Engineer: The target is a phosphotyrosine protein phosphatase I domain-containing protein from Thermoplasmata.

Target sequence: MLDKKNKKVSVLFVDGANDLQSQIAEYFLREAYGDRYESYSAGPHKDFIDCDMISVMYQHGYDIRRAVSKDTGSKDLPEAFDYVVFLQRSTHEEIGDRVPPGSKVILKDFGSRSDFKATDDMELFQCYTDLIERIRSWVAETFADPSSLDDKASA

Starting minibinder: DSSERSRKFLKLMSKILKIIFRAVVKRFDDSDDDDDDDREYNVKRFERHFEKISKRLEKLEENPTEENVRSFSKWFLIQLIIFIDFFFV

Computed backbone of the complex, before any changes:
Amino acid sequence: MLDKKNKKVSVLFVDGANDLQSQIAEYFLREAYGDRYESYSAGPHKDFIDCDMISVMYQHGYDIRRAVSKDTGSKDLPEAFDYVVFLQRSTHEEIGDRVPPGSKVILKDFGSRSDFKATDDMELFQCYTDLIERIRSWVAETFADPSSLDDKASA
Amino acid sequence: DSSERSRKFLKLMSKILKIIFRAVVKRFDDSDDDDDDDREYNVKRFERHFEKISKRLEKLEENPTEENVRSFSKWFLIQLIIFIDFFFV
Repeated sequence: MLDKKNKKVSVLFVDGANDLQSQIAEYFLREAYGDRYESYSAGPHKDFIDCDMISVMYQHGYDIRRAVSKDTGSKDLPEAFDYVVFLQRSTHEEIGDRVPPGSKVILKDFGSRSDFKATDDMELFQCYTDLIERIRSWVAETFADPSSLDDKASA
Repeated sequence: DSSERSRKFLKLMSKILKIIFRAVVKRFDDSDDDDDDDREYNVKRFERHFEKISKRLEKLEENPTEENVRSFSKWFLIQLIIFIDFFFV
């Protein structure tokens, strides 16, 4: 194994549909720390990507226009991950017992789109902006030091 | 009056959107690719996106305020950029 071929820590972000929070987390981990992590995302109930997420991300300079929802058995994913990070408690309750024993599990619940409280589109886009910033900040803090991730996994 | 100008502007946006929709759908129809799952996903994703834009435009036309039209225009330009990306895929 060589050489400067680094051994990056592999991380799978999981939520119910892989159409919102897990896509955002995948992007920010890759952008901030792609030198140390291989970042992926999936969900058990793949669906169409949230087009408002793409639009609000793009408005803030984050281009994920080509993102697509993947299920957890997608051939585009590695067979195993060092960490599996559930971004919705309900998804962890649904499939958390199916995570292979070699992966460590982190749970950070960001809720779901149904938690947004908006009376018009401007308020709705602010809900997306707030969620995007919460995820960006959490990723930046949580993954800054790979050696400290095991402490987060016990939570 | 400003409400009338806003309505004319929104009608122009609607015409532009329909032209782009037809161009993107024609691009998907001209594909000879046998990978039907990816094509079908992309067509439905595009149709869902177009429908959401259309509903927002209809809602804005019912009660256009200067602030809402300006916010919509900014968002609409982003939608055009996204649709152009679909066209060249």

Analyst: All structures and mutation effects here are computed predictions, not measurements.

Engineer: The first variant has Arg45→Gln and Ser71→Tyr. The binder's Arg45 lies against the target's Phe48 and hydrogen-bonds to its Arg65 and Ala67 backbone, while Ser71 touches the target's Met122.

Analyst: The pair is predicted to be beneficial and becomes the working design. Gln45 keeps Phe48 and bonds to the target's Ile49 backbone, as does the binder's Tyr41. Tyr71 reaches the target's Phe125 as well as Met122, plausibly covering more hydrophobic surface than serine can. Either mutation could be responsible.

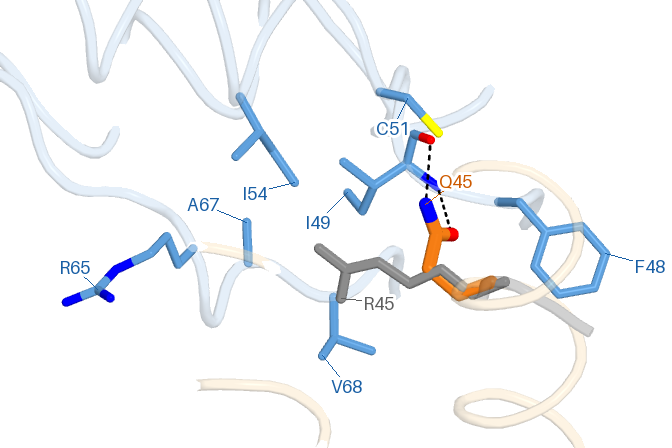
Arg45→Gln near the target's Phe48, Ile49 and Arg65, with the old side chain gray, the new one orange and target residues blue. Throughout, dashed lines are the polar contacts of just the one model drawn; the text counts only contacts that most of the models share.

Engineer: What about Ser2→Glu, Tyr41→Gln, Ile81→Leu and Phe88→Lys? Tyr41 contacts the target's Phe48, Val68 and nearby backbone, and Ile81 its Tyr58 and Arg65. The others have no stable partners.

Analyst: These are predicted to be strongly deleterious. Gln41 loses the tyrosine's contacts, Leu81 keeps only Tyr58, and Lys88 grazes the target's Arg66. Losing an aromatic anchor in the binder's loop may explain much of this.

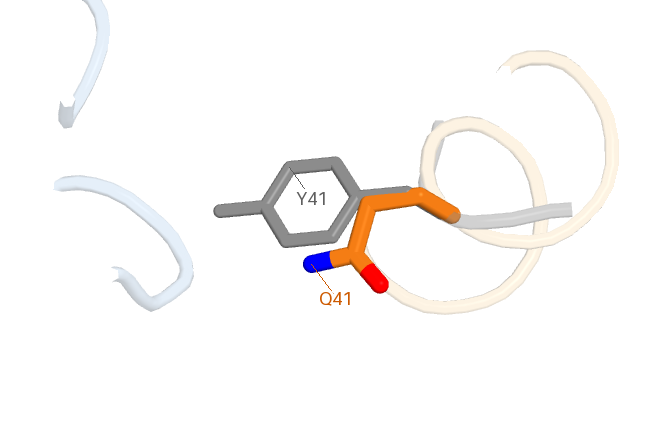
Tyr41→Gln, with the old binder superimposed on the new pose and no target residue near enough to draw.

Engineer: And Lys52→Arg, Glu67→Asp and Ile78→Met? Lys52 forms a salt bridge with the target's Asp52, Glu67 brushes its Met122, and Ile78 meets its Tyr58 and Gln59.

Analyst: The prediction is strongly deleterious. The binder cannot be placed reliably, so no contacts explain why these conservative changes fare poorly.

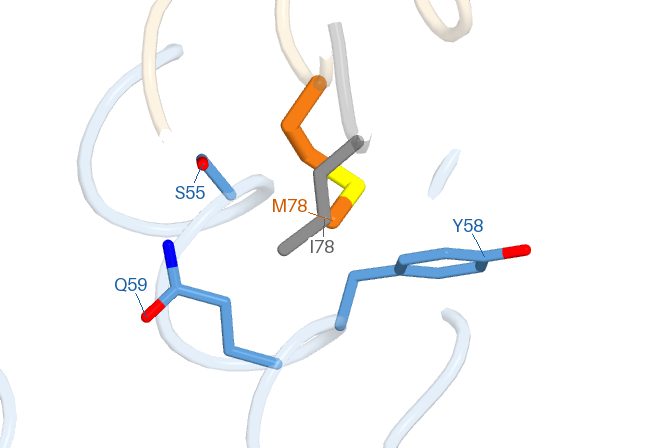
Ile78→Met beside the target's Ser55, Tyr58 and Gln59.

Engineer: Next come Tyr41→Phe and Ile78→Val. Tyr41 hydrogen-bonds to the target's backbone at Asp47, Ile49 and Ser69, and Ile78 still meets Tyr58 and Gln59.

Analyst: This variant is predicted to be deleterious. Phe41 touches the target's Lys46 and Phe48 but loses those bonds, suggesting that the hydroxyl matters in this pose. Val78 contacts Ser55 and Tyr58 on the target.

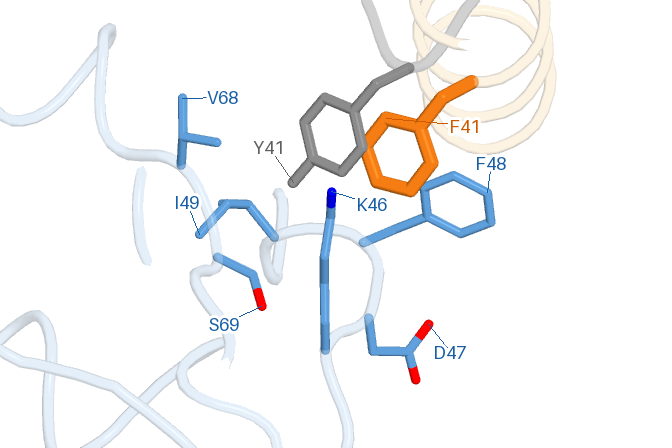
Tyr41→Phe near the target's Lys46, Asp47, Phe48 and Ser69.

Engineer: How about Tyr41→Lys, Arg56→Leu, Ile78→Thr and Gln79→Arg? Besides the Tyr41 and Ile78 contacts, this involves Arg56's salt bridges to the target's Asp52 and Asp121, and Gln79's hydrogen bond to its Ser55.

Analyst: Together they are predicted to be strongly deleterious, leaving the binder's position uncertain. Leucine cannot form salt bridges, but too much changes to blame it alone.

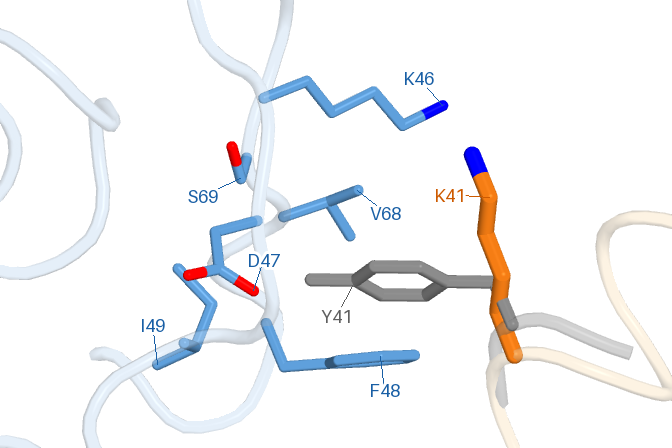
Tyr41→Lys near the target's Asp47, Phe48 and Val68, with the variant superimposed on the earlier pose.

Engineer: Consider Lys44→Phe, Ile81→Ala and Asp85→Glu. On the target, Lys44 touches Phe48, Ile81 touches Tyr58 and Arg65, and Asp85 pairs with Arg66.

Analyst: The predicted effect is strongly deleterious. Phe44 keeps Phe48, though the binder's Gln45 loses it. Ala81 only skims Arg65, and Glu85 moves its salt bridge there. Alanine is probably too small to cover Tyr58, which may contribute.

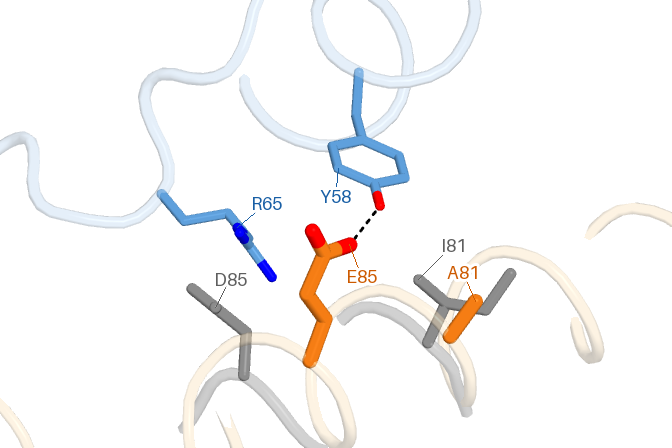
Asp85→Glu and Ile81→Ala by the target's Tyr58 and Arg65, with the old binder superimposed on the new pose.

Engineer: What if Asp85→Glu comes with Lys44→Gln and Arg56→Lys? The original residues engage the target's Arg66, Phe48, and Asp52 with Asp121, respectively.

Analyst: That is predicted to be strongly deleterious, with no dependable placement. Lysine keeps the charge but lacks arginine's broad guanidinium group, so it might bridge the aspartates less well. The other mutations could matter as much.

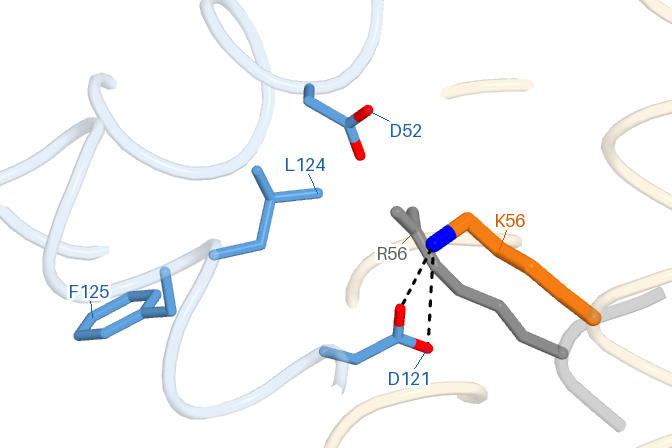
Arg56→Lys near the target's Asp52, Asp121 and Phe125.

Engineer: Then Arg48→His, His49→Asp and Trp75→Phe? These binder residues rest against the target's Phe48, Cys51 and Phe125, in that order.

Analyst: They are predicted to be beneficial and join the working design. His48 and Asp49 keep the same partners, while Phe75 moves to the target's Cys51, Asp52 and Ser55. The pose shifts, bringing the binder's Asn68 against the target's Asp120 and releasing Tyr41. The smaller ring may allow this reseating, though it isn't tested alone.

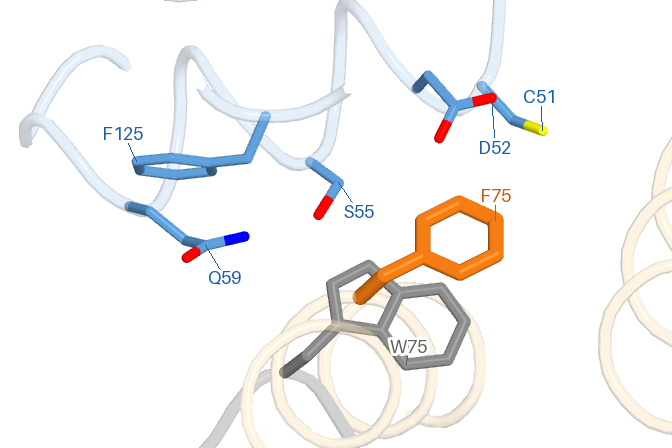
Trp75→Phe among the target's Cys51, Asp52, Ser55 and Phe125.

Engineer: Now Arg56→Met, Asn68→His and Gln79→Arg. Arg56 still bridges the target's aspartates, Asn68 hydrogen-bonds to its Asp121 and Met122 backbone, and Gln79 now bonds to its Cys51 backbone.

Analyst: The set is predicted to be deleterious. Met56 touches the target's Phe125 without salt bridges, and His68 loses the backbone bonds. Arg79 engages the target's Asp52 and Ser55, which apparently doesn't compensate.

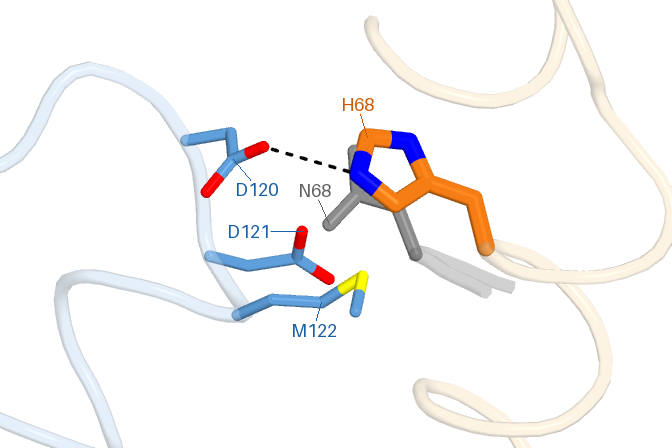
Asn68→His beside the target's Asp120, Asp121 and Met122.

Engineer: What do Tyr41→Phe and Ile78→Val do in this pose? Tyr41 has no lasting contact, and Ile78 touches the target's Ser55, Tyr58 and Gln59.

Analyst: Here they are predicted to be neutral and aren't kept. Phe41 touches the target's Phe48, and Val78 retains Ser55 and Tyr58. The earlier penalty probably reflects Tyr41 hydrogen bonds that this working design no longer relies on.

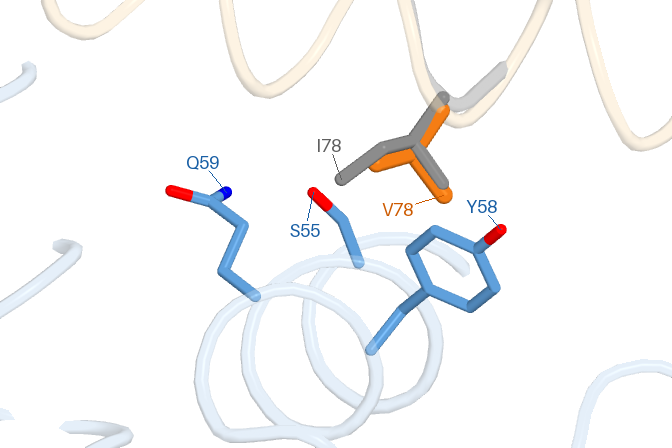
Ile78→Val by the target's Ser55, Tyr58 and Gln59.

Engineer: Take Glu40→Trp, Asp49→Glu, Phe75→Arg and Gln79→Lys. Glu40 touches the target's Val68, and the rest gather around its Cys51.

Analyst: This combination is predicted to be deleterious. Trp40 finds no partner, while Glu49 stays on Cys51. Arg75 and Lys79 both form salt bridges to the target's Asp52, but the binder's Arg56 loses its own. The added positive charges may compete for that aspartate while sacrificing the ring's packing.

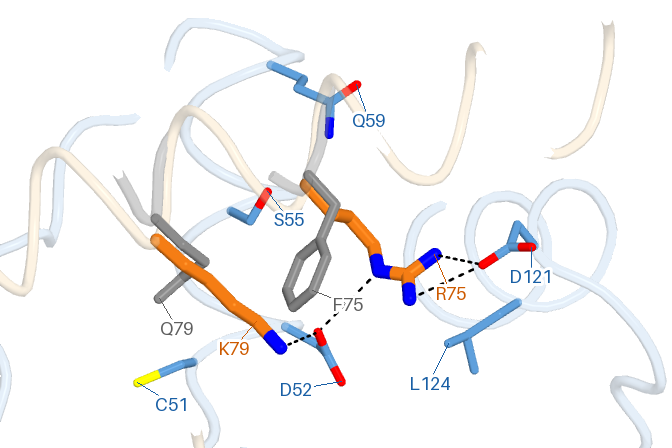
Phe75→Arg and Gln79→Lys near the target's Cys51, Asp52 and Asp121.

Engineer: And Phe75→Tyr, Ile78→Val and Gln79→Glu? On the target, Phe75 covers Cys51, Asp52 and Ser55, Ile78 spans Ser55 to Gln59, and Gln79 bonds to the Cys51 backbone.

Analyst: The prediction is deleterious. Tyr75 leaves Cys51 and bonds to the target's Phe125 backbone, Val78 loses Gln59, and Glu79 only grazes Cys51. Glutamate lacks glutamine's hydrogen-bond donor and may be repelled by Asp52. Valine appears tolerated in this pose, so suspicion falls on the other mutations.

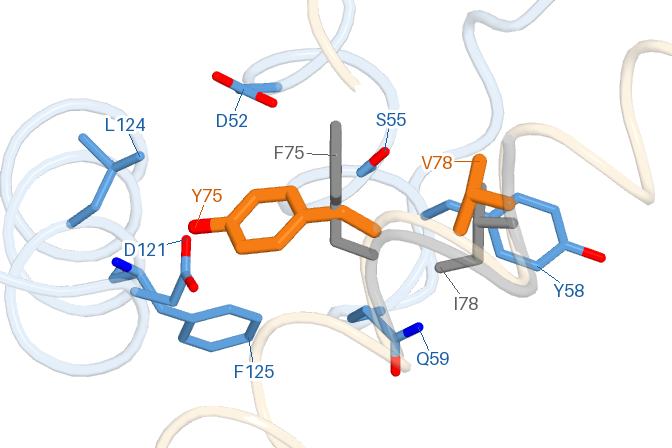
Phe75→Tyr and Ile78→Val near the target's Asp52, Ser55, Tyr58 and Phe125.

Engineer: What about Phe50→Val, Lys52→Ile, Ile78→Val and Val89→Gln? Lys52 touches the target's Cys51 and pairs with its Asp52. Ile78 sits as before, and the others make no regular target contact.

Analyst: These are predicted to be beneficial, and all enter the working design. Ile52 keeps Cys51 without the salt bridge, Val78 holds Ser55 and Tyr58, and Val50 and Gln89 stay unengaged. A hydrophobic side chain may suit the cysteine, but the contacts don't single out a cause.

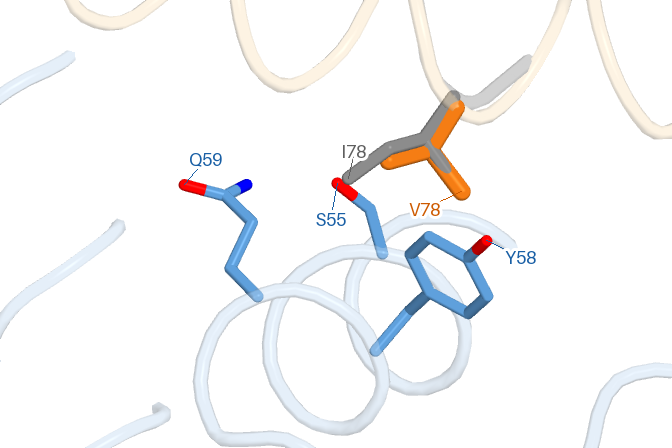
Ile78→Val alongside the target's Ser55, Tyr58 and Gln59.

Engineer: Next are Asp30→Glu, Leu77→Glu and Ile82→Val. Only Ile82 has a consistent partner, the target's Arg65.

Analyst: The effect is predicted to be neutral, so the working design stands. Neither glutamate engages the target. Val82 still meets Arg65, as the binder's Phe86 now does, so a smaller branched residue seems adequate.

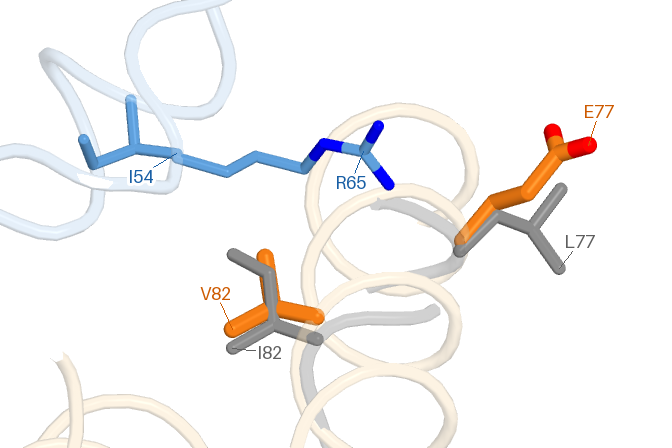
Ile82→Val and Leu77→Glu, shown with the target's Ile54 and Arg65.

Engineer: How do Arg39→Gln and Leu60→Gln fare? The old residues just brush the target's Val68 and Asp121, respectively.

Analyst: They are predicted to be strongly deleterious. The binder adopts a different pose, and neither glutamine holds a target contact. Such faint original contacts don't explain the drop, though Leu60 might support the binder's helix packing.

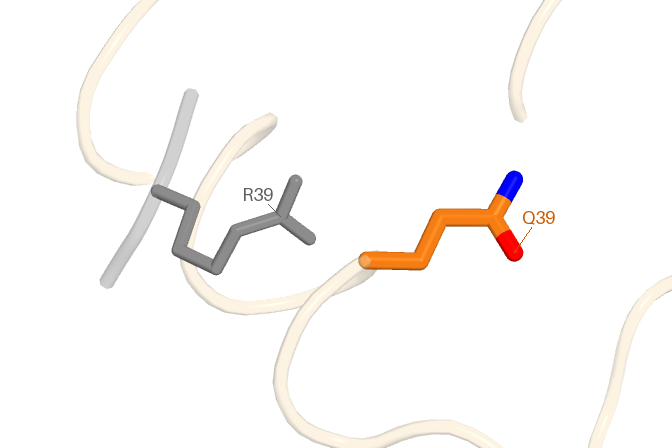
Arg39→Gln, with the old binder superimposed on the new pose and no target residue within drawing range.

Engineer: Consider Asp38→Tyr, Tyr71→Leu and Gln79→Leu. Asp38 forms a salt bridge with the target's Lys46, Tyr71 covers its Asp121, Met122 and Phe125, and Gln79 bonds to its Cys51 backbone.

Analyst: This variant is predicted to be deleterious. Tyr38 and Leu79 find no steady partners, and Leu71 falls short of Phe125. Each mutation removes an interaction, so the cost may be shared.

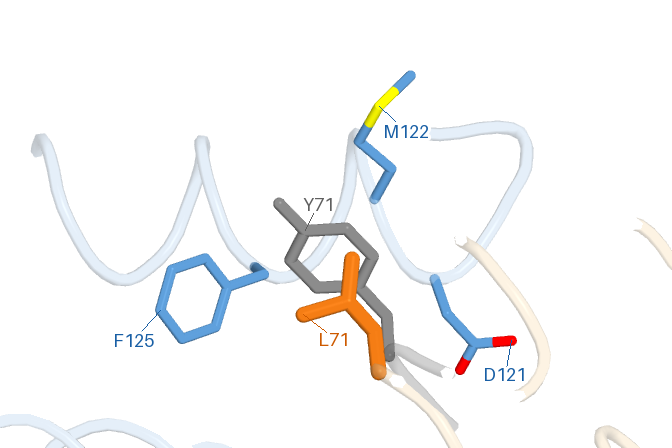
Tyr71→Leu beside the target's Asp121, Met122 and Phe125.

Engineer: And Gln45→Gly, Arg56→Tyr and Glu67→Tyr? On the target, Gln45 engages Phe48 and Ile49, Arg56 bridges Asp52 and Asp121, and Glu67 touches Met122.

Analyst: Predictions make this strongly deleterious, with no trustworthy binding arrangement. Glycine removes a contacting side chain and could loosen the helix, while tyrosine cannot replace arginine's charge.

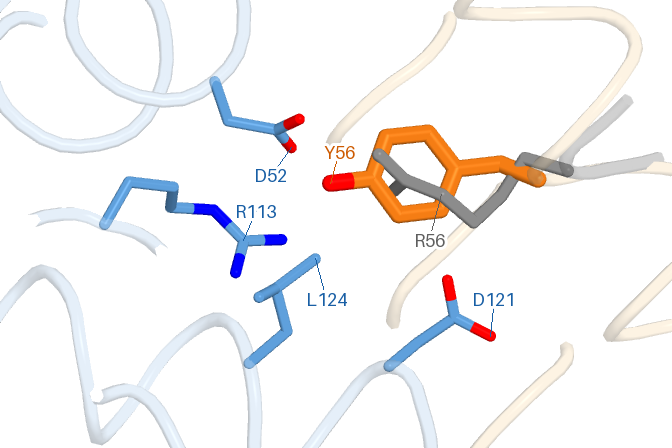
Arg56→Tyr near the target's Asp52, Arg113 and Asp121, with the variant superimposed on the earlier pose.

Engineer: Which design comes out best overall?

Analyst: The one carrying Arg45→Gln, Arg48→His, His49→Asp, Phe50→Val, Lys52→Ile, Ser71→Tyr, Trp75→Phe, Ile78→Val and Val89→Gln. It is predicted to be far better than the start, with a confidently modelled interface.

Its sequence: DSSERSRKFLKLMSKILKIIFRAVVKRFDDSDDDDDDDREYNVKQFEHDVEIISKRLEKLEENPTEENVRYFSKFFLVQLIIFIDFFFQ

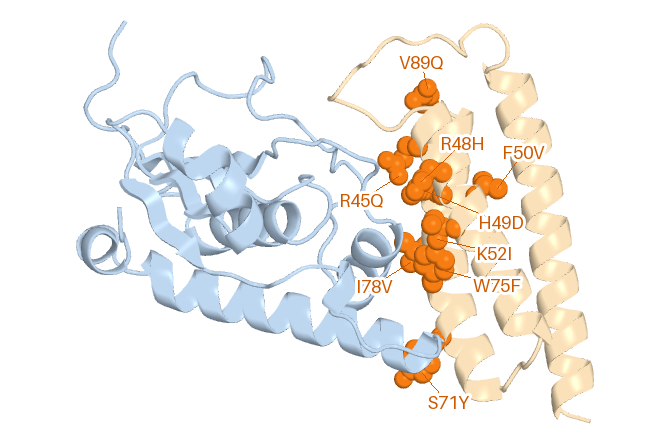
The final complex, with the target pale blue, the binder pale orange and side chains that differ from the start as orange spheres.

Engineer: So what does this target want from a binder?

Analyst: The predictions favor close packing secured by specific polar contacts, mostly from the binder's second and third helices. Lys44, Gln45 and His48 surround the target's Phe48, with Gln45 also bonding to its Ile49 backbone. Around the target's Cys51, they favor Asp49, hydrophobic Ile52, the plain ring of Phe75 and the amide of Gln79. A branched hydrophobic residue at binder position 78 suits the target's Ser55 and Tyr58, and another at 82 suits its Arg65.

Arg56 bridges the target's Asp52 and Asp121, Asn68 bonds to its Asp121 and Met122 backbone, and aromatic Tyr71 covers its Met122 and Phe125.

The predictions argue against replacing the binder's Arg56 or Gln79, crowding positive charge around the target's Asp52, or assuming that peripheral residues such as the binder's Arg39 and Leu60 are expendable. Because mutations come in groups, these preferences are inferences, and Tyr41 suggests that a residue's value can change when the pose shifts.